# Shaping a minibinder against the arginine repressor

One arginine stands out at this site on the arginine repressor: it offers a binder a positive charge, a hydrogen bond and a long side chain to lean against. The starting design is a 67-residue minibinder that meets the site with two helices and their neighboring loops. All structures and binding effects here are predicted by computation, not measured at the bench.

Target sequence: MTARVARRSVATAAPPPPPRVPGKLERQQAILDLVGGRAIRTQDELVAALRGRGLEVTQATVSRDLRELGLARVAGGEGLRYIAPVPEVEGTAVGRLRGVLREHVRSVEFVDFVGVLRTRPSTAPLVAAAIDGARYEQVAGTVAGDDTVLVIARGSTAAAALRARLQTMLGRRGDAPAPGGIGQEGPR

Starting binder, the initial lead: SRNMSREEMDEEIEKLVEEIRETLEKEPGISLRKLFEEYKQVFDDYPDELFDILWPRLLELEEELAQ

Co-folded model of the target and the binder:
Amino acid sequence: MTARVARRSVATAAPPPPPRVPGKLERQQAILDLVGGRAIRTQDELVAALRGRGLEVTQATVSRDLRELGLARVAGGEGLRYIAPVPEVEGTAVGRLRGVLREHVRSVEFVDFVGVLRTRPSTAPLVAAAIDGARYEQVAGTVAGDDTVLVIARGSTAAAALRARLQTMLGRRGDAPAPGGIGQEGPR
Amino acid sequence: SRNMSREEMDEEIEKLVEEIRETLEKEPGISLRKLFEEYKQVFDDYPDELFDILWPRLLELEEELAQ
């Protein structure tokens, strides 16, 4: 028979405690626990989750913690997730590339291992920079004109994979309006 | 996201299979295994489970196309 002083009797005692300001170590450990326990996609989500644990935190403090942990700002440290508002696990470069592609790129076509992206006027350099920033090993390099980016792939298999990736980011024809090309996309 | 639901994974797998079918039909000499590894590298935000399901489907596709 268990002593009645199970101390908590209390699984029920969940009155909301007043928020308290955590120490840095406690706060950073809570961040690691939350990120390890589920996908956190935005800093706002992380702040809300920390506050749900009764910790008084600000977005600025959490942002600094993420930088100090080195993993939230560094795409290479894959043990912990980046919490930037990017649907993908590995971070801001992919989210930025997707946004830049959707905003500025009208079409993607591969000729052998060269991807030809048609862009809105004067935006090709921005698009090329976004592709370079994603650091795909499959990309040997990019060349930007005014409304055209050439993406040089490292061979035919790399090109096929890059084509699929870029087209997925643009939104496949069935996903969204597909007016990005010049006029309607004929079957050719 | 790594929180891709089962239904979302199935939908993505079907799309990837069809894209790879088109590639294999257009370039029959391409190595399926090398193509698969390149896909894994560029879709690095997709869960590993998705690729575990995808690979057997691609082997079936390759056999189908060899007929």

## Trial 1: E19F

Q: Binder E19, in helix 1, forms a salt bridge with target R172. Does E19F damage predicted binding?

A: It does, severely. No reliable pose emerges, possibly because this design depends on the lost charge pair.

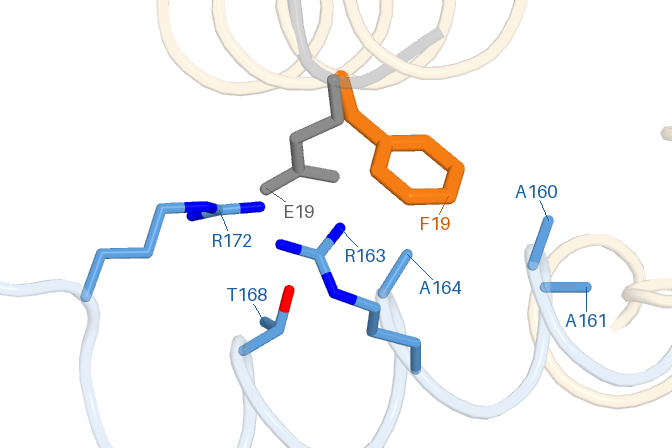
E19F overlaid on the earlier pose, with the old side chain gray, the new one orange, and target residues including A164 and R172 blue. Dashes in these pictures mark polar contacts in a single prediction; the text goes by what most predictions agree on, which may be fewer bonds.

## Trial 2: E12N+F43Y+D45P

Q: Binder E12 in helix 1 pairs with target R172. In the loop after helix 2, F43 rests against target A164, R165 and T168, and D45 pairs with R165. How does E12N+F43Y+D45P compare with the current lead?

A: Its predicted affinity falls far short, and its placement is uncertain. Removing both acids plausibly hurts, but no change is tested alone.

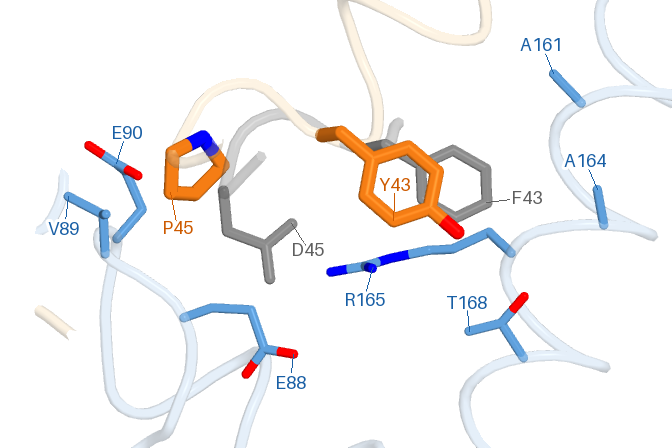
F43Y and D45P overlaid on the earlier pose, near target A164, R165 and T168.

## Trial 3: E27G

Q: Binder loop residue E27 only grazes target S156. Is E27G good or bad for predicted binding?

A: Very bad, with no convincing placement. So faint a contact hardly explains this, though glycine may make the loop too flexible.

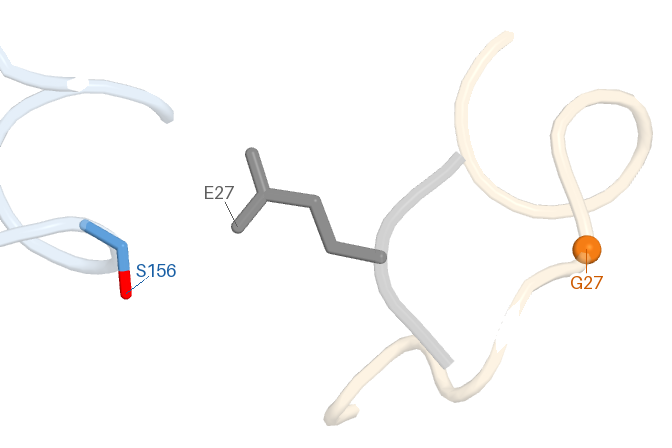
E27G overlaid on the earlier pose, beside target S156.

## Trial 4: S31D

Q: Binder S31, in the loop before helix 2, brushes target T157. Does S31D damage binding?

A: It doesn't; predicted binding improves, and this variant becomes the current lead. D31 still only brushes T157, but the binder shifts and its E38 gains a hydrogen bond to that threonine. The benefit may therefore be indirect.

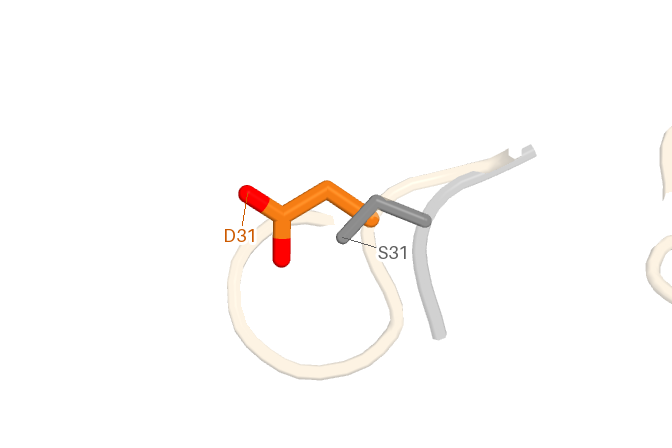
S31D, with no target residue close enough to draw.

## Trial 5: F43W

Q: Binder loop residue F43 lies against target A164, R165 and T168. How does F43W compare with the current lead?

A: It falls well below it in predicted affinity. Tryptophan keeps those neighbors, but binder E27 loses a hydrogen bond to target S156, V42 its backbone hydrogen bond to target R165, and D45 a salt bridge to target R98. The larger ring may nudge the interface out of alignment.

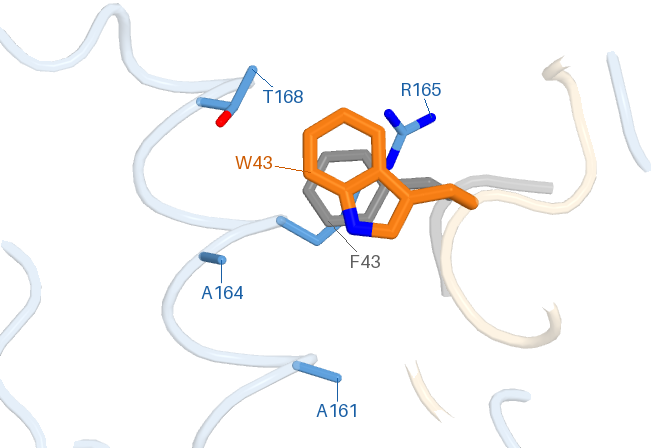
F43W beside target A161, A164, R165 and T168.

## Trial 6: L35H

Q: Binder L35, in helix 2, leans on target T157. Good or bad for binding: L35H?

A: Very bad, by prediction, and no dependable pose results. A polar ring probably substitutes poorly for leucine beside this threonine and the nearby target alanines.

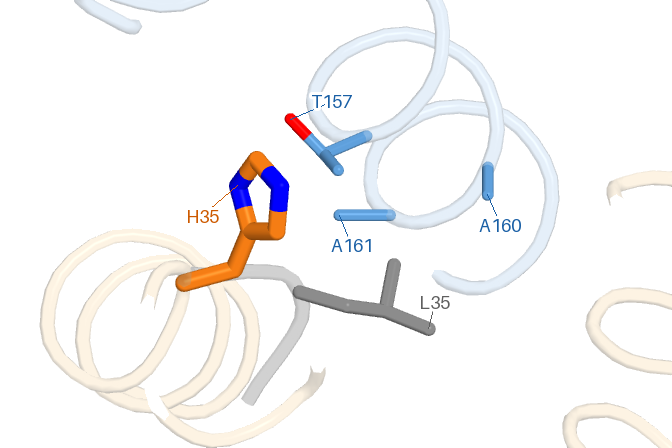
L35H overlaid on the earlier pose, near target T157, A160 and A161.

## Trial 7: F43M

Q: The ring of binder F43 reaches from its loop to target A164, R165 and T168. Does F43M harm binding?

A: It does; modelled binding suffers greatly. Methionine keeps A164 and R165 but misses T168. Together with F43W, this suggests that the spot needs phenylalanine's shape as well as its hydrophobicity.

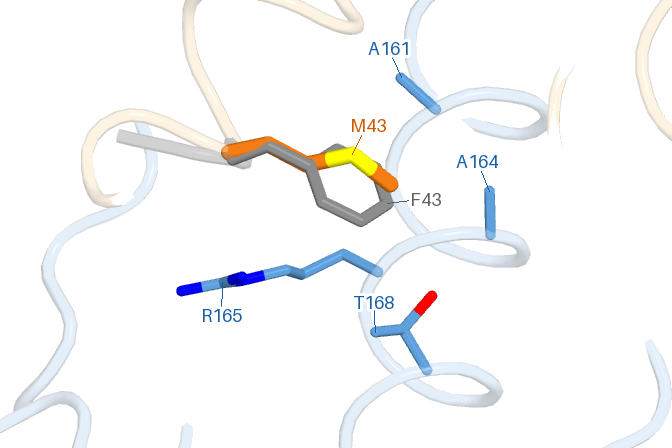
F43M beside target A161, A164, R165 and T168.

## Trial 8: E19F

Q: In the current lead, which carries S31D, helix 1 residue E19 touches target A164 and pairs with target R173. How does E19F compare here?

A: It outperforms the current lead in predicted affinity and replaces it. F19 lies against target R163, A164 and Q167, while binder E22 gains a salt bridge to R163 and binder T23 meets target A160. Only S31D separates this variant from trial 1, so the shifted pose may be what gives the ring a suitable surface.

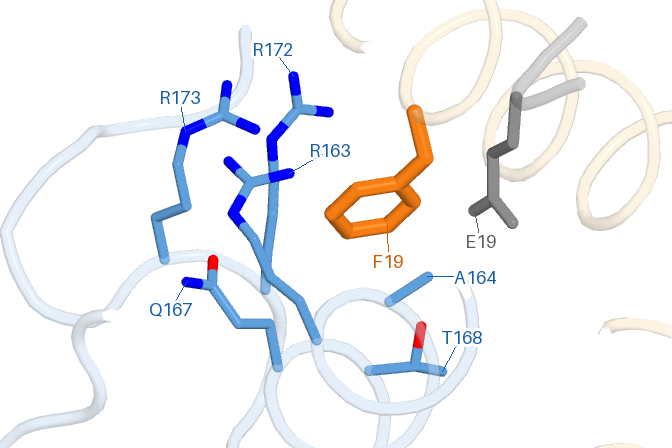
E19F among target R163, A164, Q167 and R173.

## Trial 9: K34N+L35Y+V42L

Q: In binder helix 2, K34 and L35 touch target T157. V42 nestles among target Y136, Q138, A161 and R165, with a backbone hydrogen bond to R165. Is K34N+L35Y+V42L good or bad for predicted binding?

A: Very bad; the binder finds no clear position. Larger side chains at 35 and 42 may crowd the interface, though the three effects cannot be separated.

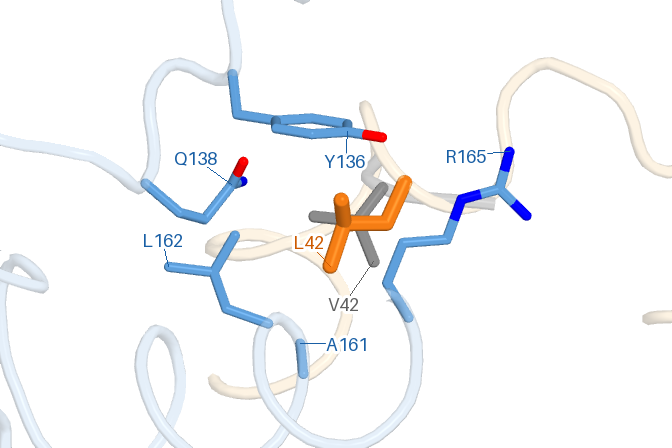
V42L overlaid on the earlier pose, near target Y136, Q138, A161 and R165.

## Trial 10: K15F+F19Q+E38A

Q: In binder helix 1, K15 has no lasting partner and F19 covers target R163, A164 and Q167. In helix 2, E38 hydrogen-bonds to target Q138 and T157 and touches A158. Does K15F+F19Q+E38A damage binding?

A: It does; computed binding drops sharply. F15 and Q19 touch A164, Q19 hydrogen-bonds to R163, and binder Y39 bonds to the backbone of target A160. A38 merely touches T157. Losing the ring at 19 and the hydrogen bonds at 38 probably outweighs the gains.

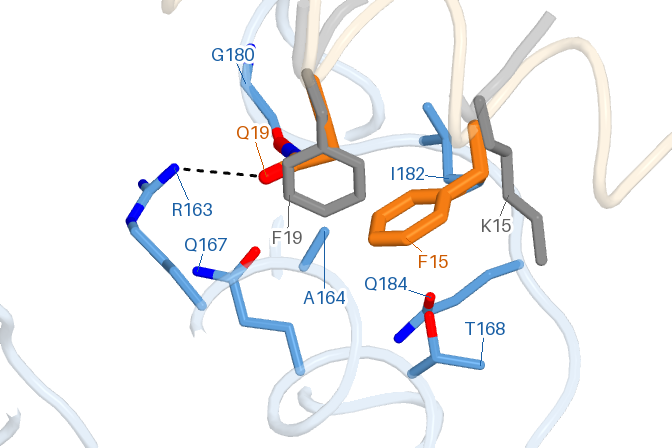
F19Q and K15F near target R163, A164, Q167 and T168.

## Trial 11: D31Q+Y39M+F43Y

Q: Binder loop residue D31 skims target T157, Y39 in helix 2 covers target A161 and A164, and loop residue F43 meets target A164, R165 and T168. How does D31Q+Y39M+F43Y measure up to the current lead?

A: It trails far behind in predicted affinity, without a trustworthy pose. Earlier single changes make positions 31 and 43 suspects, but Y39M may also contribute.

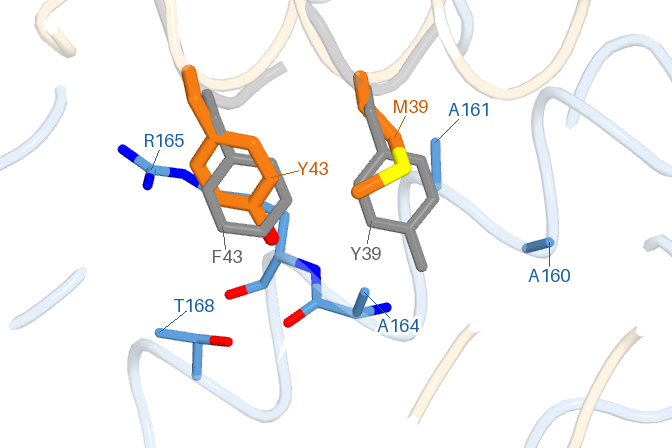
F43Y and Y39M overlaid on the earlier pose, near target A161, A164, R165 and T168.

## Trial 12: K15H+E38D+Y39F

Q: Binder K15 in helix 1 lacks a stable contact. In helix 2, E38 hydrogen-bonds to target Q138 and T157, and Y39 rests on target A161 and A164. Good or bad for predicted binding: K15H+E38D+Y39F?

A: Good, and all three changes enter the current lead. H15 hydrogen-bonds to target T168 and touches R172. D38 keeps its predecessor's hydrogen bonds and adds one to the backbone of target A158, while F39 also reaches target A160. Binder I30 now meets target S156, and binder D44 pairs with target R165. A shorter acid and a ring without a hydroxyl may seat helix 2 more snugly, though neither is tested alone.

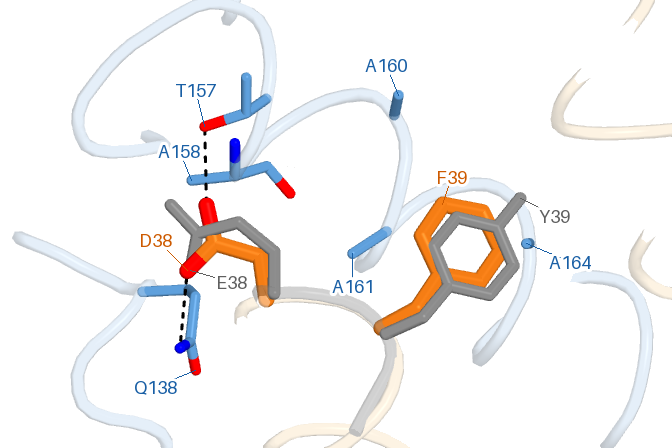
E38D and Y39F beside target Q138, T157, A158, A160, A161 and A164.

## Trial 13: E12Y+F39I+Y46E

Q: Binder E12 in helix 1 pairs with target R172, F39 in helix 2 spans target A160, A161 and A164, and loop residue Y46 grazes target R165 and T168. Does E12Y+F39I+Y46E impair binding?

A: It does; predicted binding suffers. Y12 touches R172 and hydrogen-bonds to R165, and E46 pairs with R165, but I39 reaches only A161. The pose shifts: binder F19 and L35 gain contacts, while H15 loses its hydrogen bond, F43 its contact with T168, and D44 its salt bridge. Poorer coverage of the alanines is one possible cause.

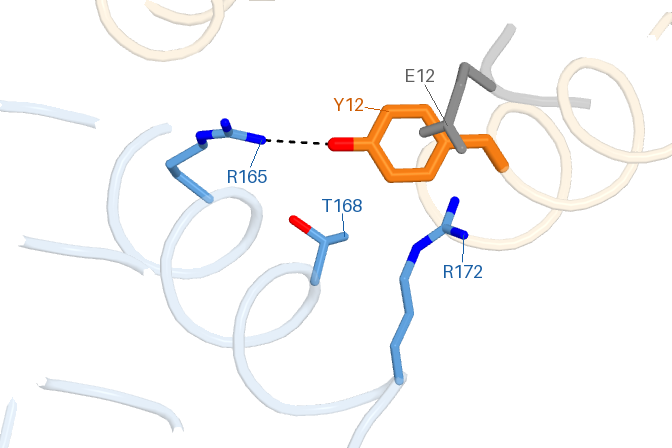
E12Y near target R165, T168 and R172.

## Trial 14: F19S+E22L+D38H

Q: In binder helix 1, F19 contacts target R163, A164 and Q167, and E22 pairs with R163. D38 in helix 2 hydrogen-bonds to target Q138, T157 and A158. How does F19S+E22L+D38H compare with the current lead?

A: It falls short in predicted affinity. The binder docks differently, with H38 against target V111, D112 and V114 and hydrogen-bonded to D112. S19 only skims target T142 and V143, and L22 target A140. Removing anchors from both helices probably undoes the earlier arrangement.

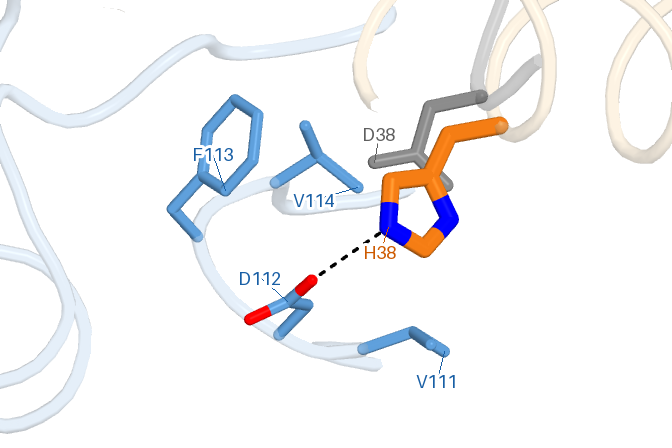
D38H near target V111, D112 and V114, with the old binder overlaid on the new pose.

## Trial 15: H15D

Q: Binder H15, in helix 1, hydrogen-bonds to target T168 and touches R172. Is H15D good or bad for binding?

A: Neither; predicted binding is about the same, and the current lead stays. D15 has no consistent partner, and binder D44 loses its salt bridge to target R165, so these interactions appear dispensable.

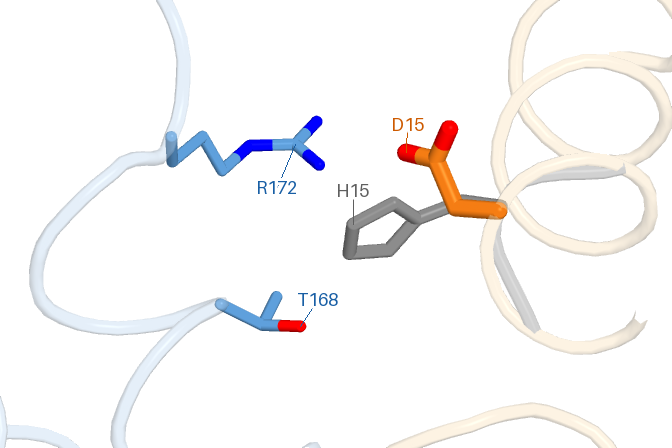
H15D near target T168 and R172.

## What this target wants

The best design carries K15H+E19F+S31D+E38D+Y39F. It is predicted to bind far better than the start, and its interface is modelled with confidence.

Final binder: SRNMSREEMDEEIEHLVEFIRETLEKEPGIDLRKLFEDFKQVFDDYPDELFDILWPRLLELEEELAQ

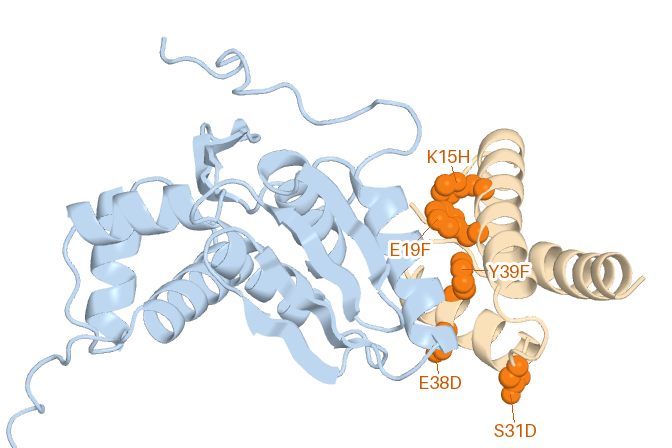
The final complex, with the target pale blue, the binder pale orange, and side chains that differ from the start as orange spheres.

The predictions favor nonpolar side chains over the target's alanine-rich helix: phenylalanine at binder positions 19, 39 and 43, supported by L35 and V42. F19 helps only with D31 in place, although that aspartate scarcely meets the target.

Around this patch, they favor a short acid at binder position 38 to hydrogen-bond with target Q138, T157 and A158. Other acids face the target's arginines: E12 toward R172, E22 toward R163, and D45 toward R165. Evidence for these acids, F39 and V42 comes from contacts and combined changes, so it is less certain. Position 15 accepts either histidine or aspartate.

The predictions argue against replacing F43, putting histidine at 35 or glycine at 27, and stripping the anchors at 19 and 38 together.